The target is the flagellar protein FliT, from a hydrothermal vent metagenome.

Target sequence: MNAMARETQWQNIMQMTEQLRELSTQEDWQKMNEVSTQRQIKLEHFFASSVAESEVELVAEGIQKILHSDQILMQISQKQKQQISSEVQKISSGRQAVKAYGQFKNA

Starting antibody Fv, numbered sequentially along each chain: VH: EVQLVESGGGLVQPGGSLRLSCAASGFTSSLTIAHWVRQAPGKGLEWVAGIIPAISKPYYADSVKGRFTISADTSKNTAYLQMNSLRAEDTAVYYCARLIYNQLQIIYYWGQGTLVTVSS VL: DIQMTQSPSSLSASVGDRVTITCRASQDISKAVAWYQQKPGKAPKLLISWASNLESGVPSRFSGSGSGTDFTLTISSLQPEDFATYYCQQENISPWTFGQGTKVEIK

Here is the predicted structure of the unmutated complex.
């Protein structure tokens, strides 16, 4: 596998990371789960081969960005989960209906 | 269950060497960061070294650069800390810590520690 | 290198008190702060990641806040089992430095 093919694989992973941030602002939790699953598959595939010395700095920076981005997503997801729980509690003690809400879960 | 087991601590004279090991089990994710954190008697926590095993990318605290080498063997899921030119101030309990990432889940694990005593 | 300065270095408080511990980074680290609790003879226990993400199994009386350079760990109602030393750690860039610790004593 040549350096251009691996760089393309890595850029696709990073694009999926950006896509996850965008999906979180759209509250498309089902699509987020699909994209995160596919990104995980691509990450495991990428690391199944040795990382060349010339790739190390790019990949290290990307890992840091993935971890920071995903911490933000976890924080957003936790906040949305709390809001849904609060609205359900209001329904069981009041008259207001709360529509079913897509739920993103870490697994 | 994920488990981290440190080993390799002991008593050594100044200028000596020790090799610490941190064997990890119970996970399969390739995206992890392994850390060594030490604590001298009666003192606070000090980050010592870290490695991203998937890319063999090491990081060091200034206090240990040139004397310590961190490495990893992904086939054994084990991280190592080679400590050379040991000094009395390196006396500490050394903890292995592992950050494990999988599908937007980040989990931190700590070992129970291994004691290194550097004494003349 | 990023320095993490904790305040205070120690404090004494009564059961039921609200306790606040602060941590200041020498440069902007976004929300890349973790908080740990350590009891004598034990390994550190992660309480909070990414400034405010409460770890699973940690009592809800613990909370974290802050962004940029100033971060706070709050215990809303101190309990006897909260006697421990608390550390912040920045996780933004290497070296991933710790604060010097805050010892909390129960009167």
């Amino acid at each position: 596998m040549n350096a251009m093919a691996r760089e393309t694989q890595w850029q696709n992973i990073m694009q999926m990371t950006e896509q996850l941030r965008e999906l979180s602002t759209q509250e498309d939790w089902q699509k987020m789960n699909e994209v995160s699953t596919q990104r995980q598959i691509k990450l495991e595939h990428f690391f199944a081969s040795s990382v060349a010395e010339s790739e190390v700095e790019l990949v290290a920076e990307g890992i840091q960005k993935i971890l920071h981005s995903d911490q933000i997503l976890m924080q957003i997801s936790q906040k949305q989960k709390q809001q849904i729980s609060s609205e359900v509690q209001k329904i069981s003690s009041g008259r207001q209906a709360v529509k079913a809400y897509g739920q993103f879960k870490n697994a | 269950e994920v488990q981290l087991v440190e080993s390799g601590g002991g008593l050594v004279q100044p200028g000596g060497s020790l090799r610490l090991s941190c064997a990890a089990s119970g996970f399969t994710s390739s995206l992890t960061i392994a850390h060594w954190v030490r604590q001298a008697p009666g003192k606070g926590l000090e980050w010592v070294a870290g490695i991203i095993p998937a890319i063999s990318k090491p990081y060091y605290a200034d206090s240990v650069k040139g004397r310590f080498t961190i490495s990893a063997d992904t086939s054994k899921n084990t991280a190592y800390l080679q400590m050379n030119s040991l000094r009395a101030e390196d006396t500490a309990v050394y903890y292995c810590a592992r950050l494990i990432y999988n599908q937007l889940q980040i989990i931190y694990y700590w070992g129970q520690g291994t004691l290194v005593t550097v004494s003349s | 290198d990023i320095q993490m300065t904790q305040s205070p270095s120690s404090l004494s408080a009564s059961v039921g008190d609200r306790v606040t511990i602060t941590c200041r980074a020498s440069q902007d680290i976004s929300k890349a702060v973790a908080w740990y609790q350590q009891k004598p003879g034990k390994a550190p226990k992660l309480l909070i990641s990414w400034a405010s993400n409460l770890e699973s199994g940690v009592p809800s009386r613990f909370s974290g806040s802050g962004s940029g350079t100033d971060f706070t760990l709050t215990i809303s109602s101190l309990q006897p089992e909260d006697f421990a030393t608390y550390y912040c750690q920045q996780e933004n860039i290497s070296p991933w430095t710790f604060g010097q610790g805050t010892k909390v004593e129960i009167k």

Every structure and outcome we discuss is a model prediction, so experiments might show something different.

## Round 1: Heavy 57, 106 and 108

Owing to heavy K57S, I106D and Y108F, the predicted complex weakens sharply. In the starting design, heavy Lys57 forms a salt bridge with target Glu57, heavy Ile106 rests on target Leu67, Gln71 and Met74, and heavy Tyr108 hydrogen-bonds to that glutamine. The variant finds no reliable pose. An aspartate facing leucine and methionine is a plausible culprit, but we cannot separate the three mutations.

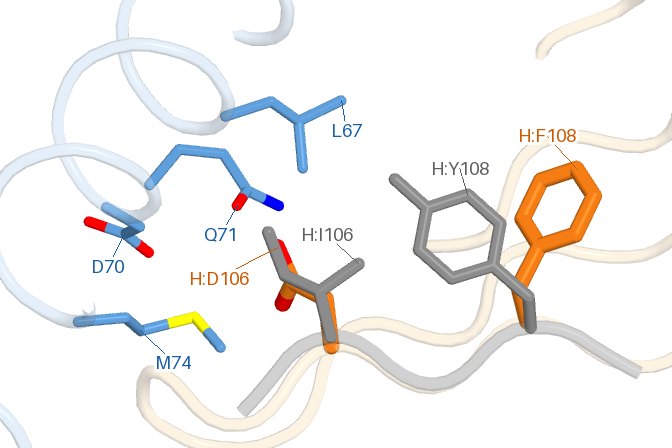
Heavy I106D and Y108F near target Leu67, Asp70, Gln71 and Met74, with old side chains gray, new ones orange and target residues blue. The close-ups each come from a single predicted structure, whose polar contacts are dashed; some don't hold up in repeat predictions, and the text doesn't count them.

## Round 2: Heavy 52 and light 52

The heavy I52Y, light S52R variant's predicted binding parallels the running best. The tyrosine settles against target Ile63, which the isoleucine only grazed. The arginine lies along target Gln75 but gives up the serine's hydrogen bond. Perhaps gain and loss cancel, or perhaps neither matters much. We keep the starting design.

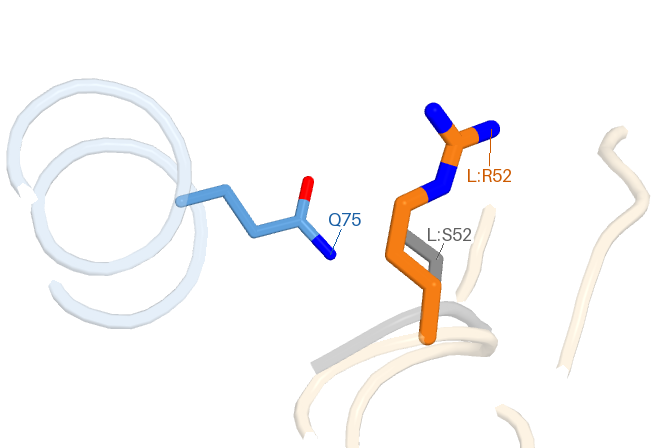
Light S52R beside target Gln75.

## Round 3: Heavy 29, 54 and 55

For the heavy S29T, A54P and I55P mutant, predicted binding is greatly diminished. Heavy Ser29 was peripheral, but in CDR-H2, heavy Ala54 touched target Phe47, and heavy Ile55 covered target Val51, Val59 and Ala60. No dependable pose emerges. Proline restricts the backbone, so two in succession may distort the loop that meets this hydrophobic patch.

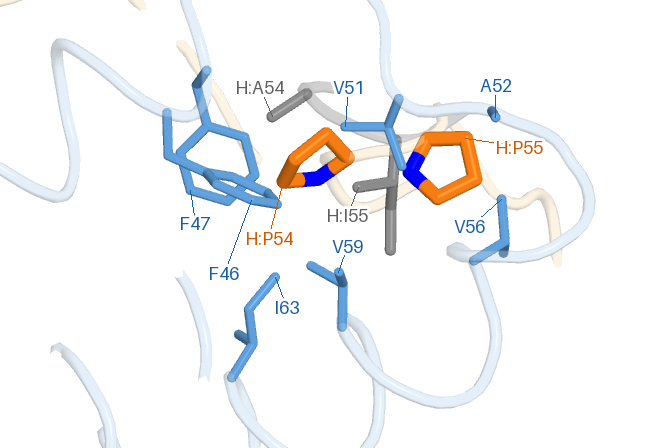
Heavy I55P and A54P, laid onto the earlier pose, near target Phe47, Val51 and Val59.

## Round 4: Heavy 28 and 103

With heavy T28V and Q103E, predicted binding holds steady. Heavy 28 loses only a glancing contact with target Glu44. At heavy 103, glutamate drops the glutamine's contacts with target Thr37, including a hydrogen bond, but keeps the packing and backbone hydrogen bond to target Gln40. The threonine contact therefore looks dispensable. Neither mutation is adopted.

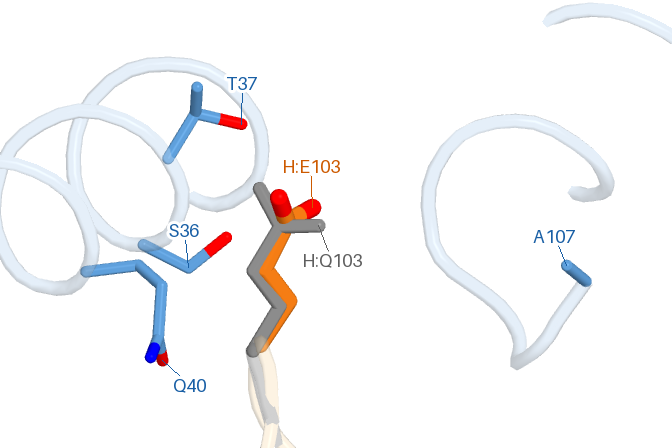
Heavy Q103E with target Ser36, Thr37 and Gln40.

## Round 5: Heavy 33 and 101

The heavy I33A, Y101K variant loses much of its predicted affinity. Heavy Ile33 only brushed target Leu67. But consider heavy Tyr101, in CDR-H3: it hydrogen-bonds to target Arg39 and Asp70 while packing against target Ile66, Leu67 and Asp70. Lysine might pair with the aspartate, but it has no ring and would bring positive charge toward the arginine. That may be why no convincing pose appears, although the alanine could contribute.

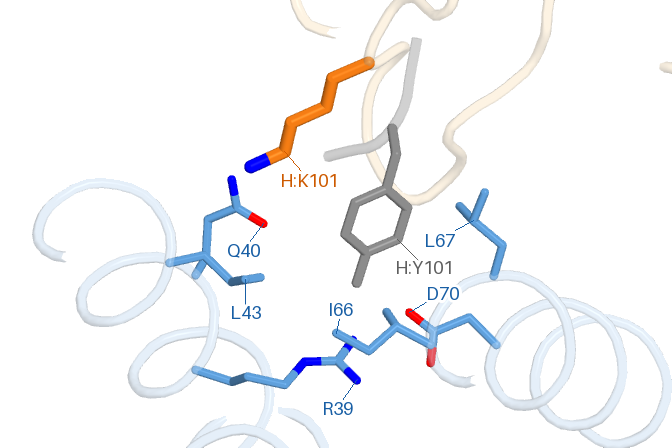
Heavy Y101K, laid onto the earlier pose, among target Arg39, Ile66, Leu67 and Asp70.

## Round 6: Heavy 54

Versus the running best, the heavy A54V variant is probably the stronger binder, by prediction. Both alanine and valine touch target Phe47, so the partner is unchanged. Valine's two extra methyl groups presumably cover more of the aromatic ring. Here we can credit a single mutation, and it becomes part of the running best.

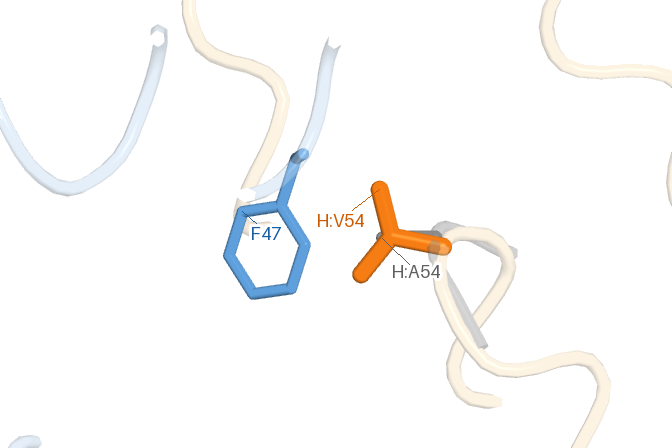
Heavy A54V against target Phe47.

## Round 7: Heavy 31

Owing to heavy L31F, the modelled complex weakens. Leucine in this CDR-H1 position packed against target Ile63. Phenylalanine reaches target Phe47 too, and heavy Gln103 picks up a hydrogen bond to target Ser36. However, heavy Ser30 loses its backbone hydrogen bond to target Glu44 and its contact with Phe47, while heavy Lys57 leaves target Ala60. The ring may be crowding the interface, so we keep leucine.

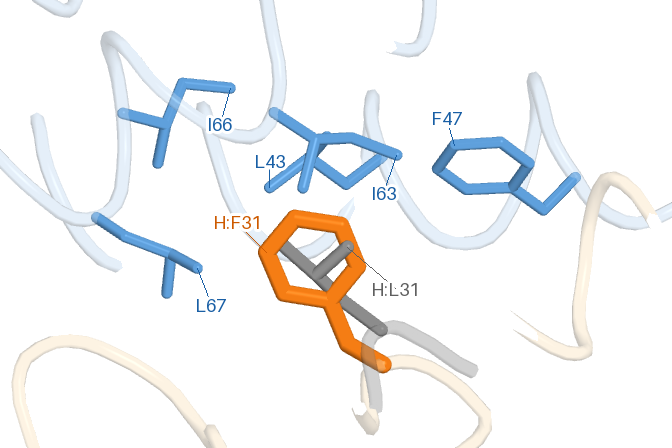
Heavy L31F near target Leu43, Phe47 and Ile63.

## Round 8: Heavy 30 and 55, light 91

The predicted binding of the heavy S30R, heavy I55E, light E91R variant falls far below the running best. Heavy Ser30 hydrogen-bonded to target Glu44, light Glu91 skimmed target Gln71, and heavy Ile55 nestled among target Val51, Val56, Val59 and Ala60. Now the pose is unresolved. Burying glutamate among those nonpolar groups is likely costly, though either arginine could also hurt.

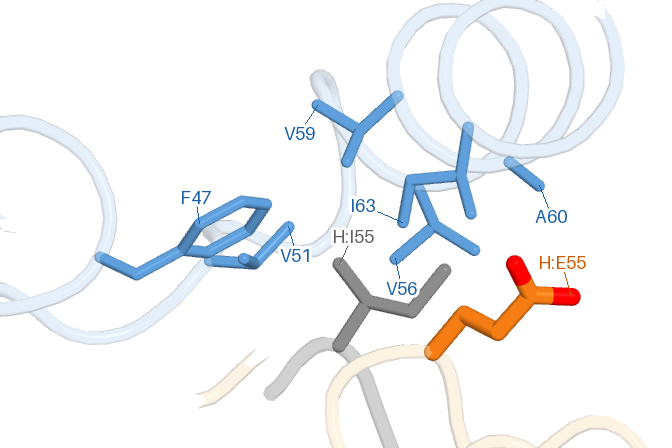
Heavy I55E amid target Val51, Val56, Val59 and Ala60.

## Round 9: Heavy 28 and 59

For the heavy T28Y, Y59L mutant, predicted binding is severely diminished. The new tyrosine merely grazes the target's Glu44 and Tyr101, and the leucine loses a faint contact with target Ala60. Those small changes hardly explain the result. But the whole pose shifts: heavy Ile55 and Lys57 leave target Val56, and the salt bridge to target Glu57 breaks. We cannot tell which mutation moves it.

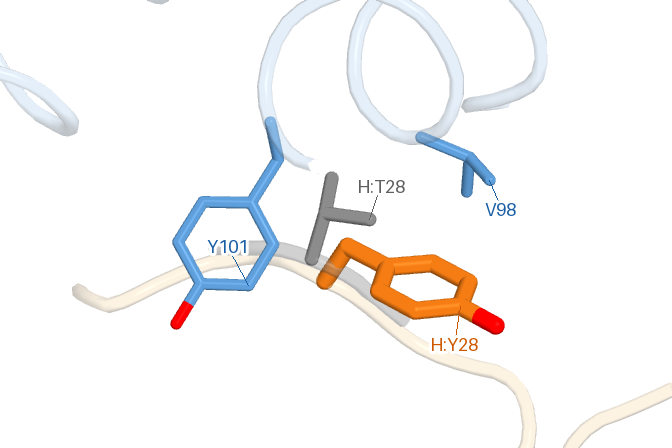
Heavy T28Y near the target's Val98 and Tyr101, with the old binder laid onto the new pose.

## Round 10: Heavy 101 and 106

With heavy Y101R and I106V, predicted binding weakens drastically, and no trustworthy pose remains. Arginine, like lysine earlier, replaces the tyrosine ring with a flexible, positive side chain near target Arg39. Valine shortens the side chain that lay on target Leu67 and Gln71. I suspect the tyrosine is the greater loss, but neither change is isolated.

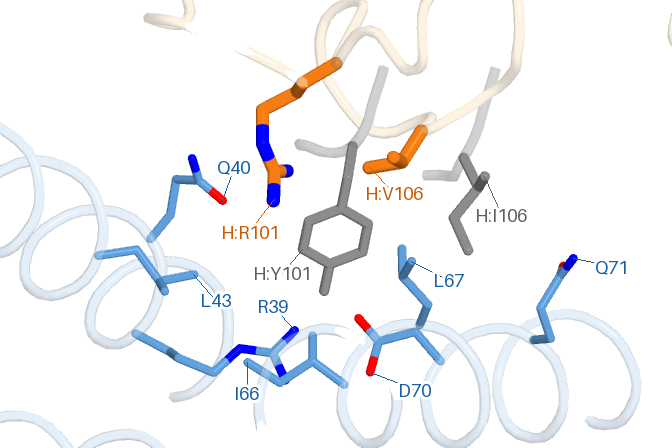
Heavy Y101R and I106V, laid onto the earlier pose, near target Arg39, Leu67, Asp70 and Gln71.

## Round 11: Heavy 104 and light 50

The heavy L104H, light W50I variant suffers a large loss of predicted affinity. Heavy Leu104 sat against target Ser36, Asp70 and Leu73. Light Trp50, in CDR-L2, spread over target His68, Gln71, Ile72 and Gln75. The variant cannot be placed with confidence. A rigid, polar histidine may fit the leucine's niche poorly, while the isoleucine's share of the loss is unknown.

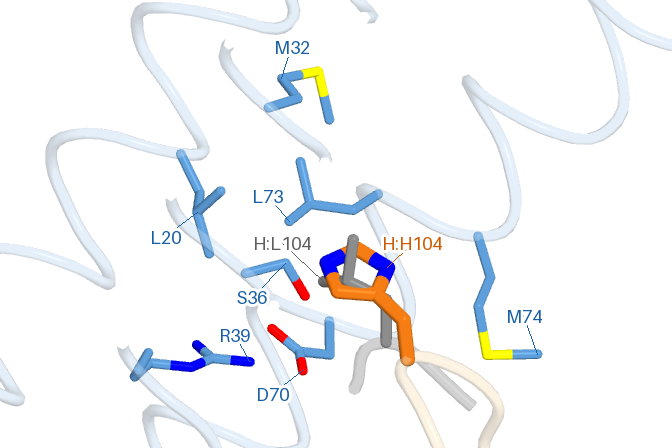
Heavy L104H near target Ser36, Asp70, Leu73 and Met74.

## Round 12: Heavy 28, 54 and 57

Versus the running best, the heavy T28N, V54W and K57Q variant is predicted to be a much weaker binder. The asparagine makes no lasting contact. Tryptophan still meets target Phe47, and glutamine keeps target Val56 but loses Ala60 and the salt bridge to Glu57. Heavy Ile33, Ile52 and Ile55 gain hydrophobic contacts, while heavy Ser30 disengages. Tryptophan may be too bulky where valine fits, though the glutamine's reduced contact could matter too.

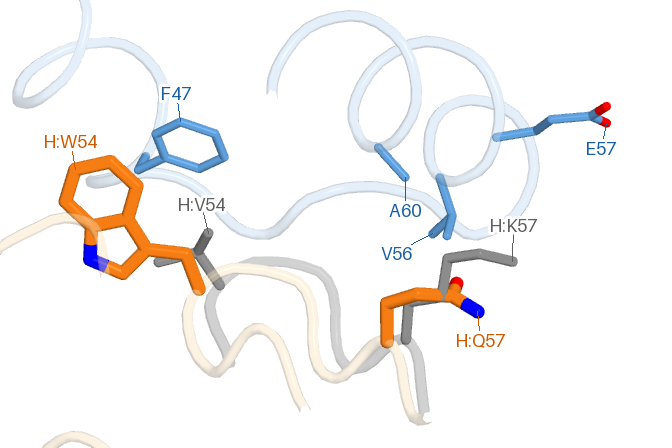
Heavy K57Q and V54W with target Phe47, Val56, Glu57 and Ala60.

## Round 13: Heavy 59, 101 and 106

Owing to heavy Y59A, Y101E and I106V, the predicted complex weakens markedly. The glutamate forms a salt bridge with target Arg39, but it also sits close to the like charge of target Asp70 and misses target Ile66. The valine leaves target Leu67, touching Asp70, Gln71 and Met74, and the alanine has no stable partner. The pose shifts as well. Notice the likely difficulty at heavy 101: between an arginine and an aspartate, either charge meets a repulsive neighbor, whereas neutral tyrosine bonds to both.

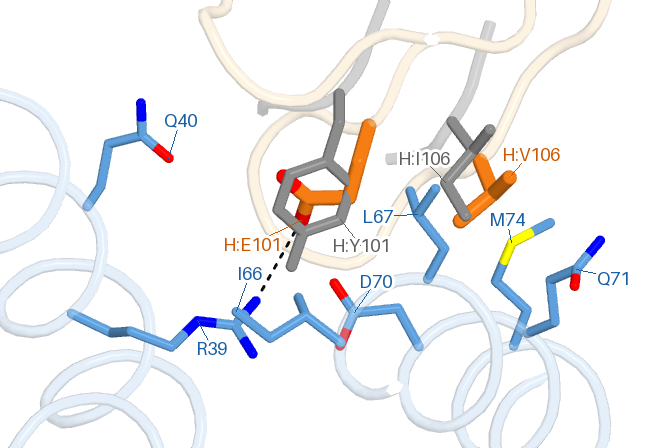
Heavy Y101E and I106V among target Arg39, Leu67, Asp70, Gln71 and Met74.

## Round 14: Heavy 52 and 55

The heavy I52T, I55R variant's predicted binding badly underperforms the running best, with no credible pose. Heavy Ile52 had only a tenuous contact with target Ile63, so suspicion falls on the arginine, which faces the target's cluster of valines. Proline, glutamate and arginine at heavy 55 have each accompanied a steep decline. Although none came alone, the pattern suggests this site wants a hydrophobic side chain on an undistorted loop.

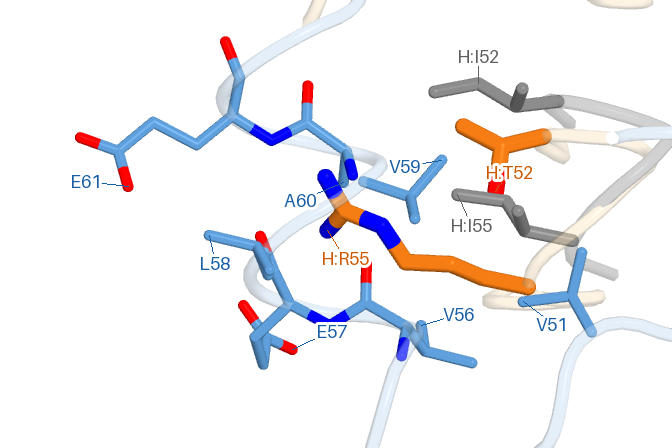
Heavy I55R and I52T, laid onto the earlier pose, near target Val51, Val56, Val59 and Ala60.

## Round 15: Heavy 104, light 50 and 91

For the heavy L104M, light W50V, light E91Q mutant, predicted binding is enhanced. Flexible, nonpolar methionine keeps the leucine's partners and adds target Met74 and Phe104. Valine retains target Gln71, Ile72 and the backbone hydrogen bond to Gln75, while the glutamine just skims Gln71. Heavy Leu99 now meets target Leu67, and light Lys31 meets target Ile72.

Methionine's reach may help, but the credit stays shared. Apparently we can spare both light Trp50 and the heavy Ser30 contacts, which vanish here. That makes histidine the likelier problem in round 11. All three mutations carry forward.

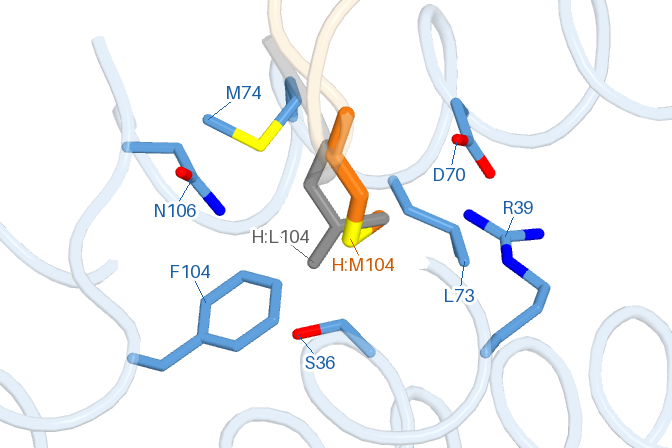
Heavy L104M with target Ser36, Asp70, Leu73, Met74 and Phe104.

## Round 16: Heavy 57 and light 32

With heavy K57Y and light A32W, predicted binding improves. Tyrosine trades the salt bridge for packing across target Val56, Glu57 and Ala60, so that charge pair seems replaceable. In CDR-L1, where alanine scarcely reached target His68, tryptophan covers His68, Gln71 and Ile72, much as light Trp50 once did. Heavy Ile52 gains target Ala60, and light Gln91 gains a backbone hydrogen bond to His68, while light Lys31 leaves Ile72. Broader packing plausibly explains the pair's benefit, and we keep both.

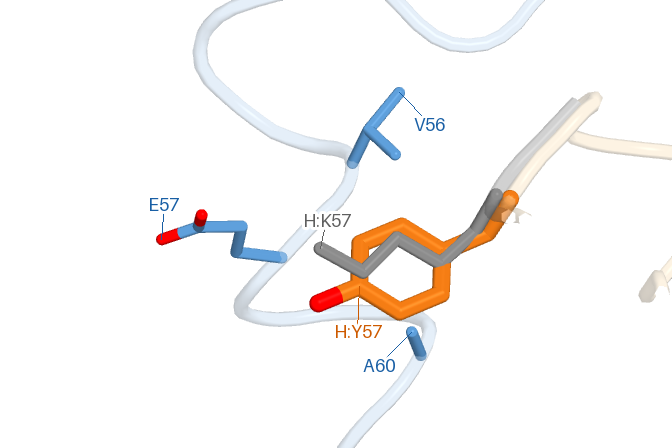
Heavy K57Y beside target Val56, Glu57 and Ala60.

## What the target wants

Our best design combines heavy A54V, K57Y and L104M with light A32W, W50V and E91Q. It is predicted to bind far better than the start, with a confidently modelled interface.

Final sequence: VH: EVQLVESGGGLVQPGGSLRLSCAASGFTSSLTIAHWVRQAPGKGLEWVAGIIPVISYPYYADSVKGRFTISADTSKNTAYLQMNSLRAEDTAVYYCARLIYNQMQIIYYWGQGTLVTVSS VL: DIQMTQSPSSLSASVGDRVTITCRASQDISKWVAWYQQKPGKAPKLLISVASNLESGVPSRFSGSGSGTDFTLTISSLQPEDFATYYCQQQNISPWTFGQGTKVEIK

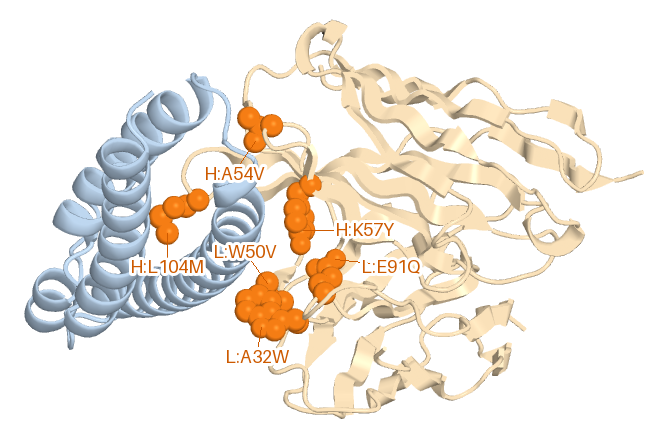
The final complex, with the target pale blue, the binder pale orange and the side chains that differ from the start as orange spheres.

So what do the predictions favor? On the target's hydrophobic patch around Phe47, Val59, Ala60 and Ile63, they favor moderately sized aliphatic side chains: heavy Leu31, Val54 and Ile55, with the ring of heavy Tyr57 alongside. Between target Arg39 and Asp70, they favor neutral heavy Tyr101, which both packs and hydrogen-bonds. Nearby, nonpolar heavy Met104 and Ile106 cover target Leu67, Leu73 and Met74, while heavy Asn102 and Gln103 hydrogen-bond to target Gln40. On the light chain, they favor aromatic Trp32 over target His68 and Ile72, a compact Val50, and polar Lys31, Ser52 and Asn53 around target Gln75.

The designs that fare poorly argue against charge at heavy 55, 101 or 106, paired prolines in CDR-H2, histidine at heavy 104, and bulky rings at heavy 31 or 54. Only the heavy 31 warning rests on a lone mutation, so treat the others as inferences from combined changes.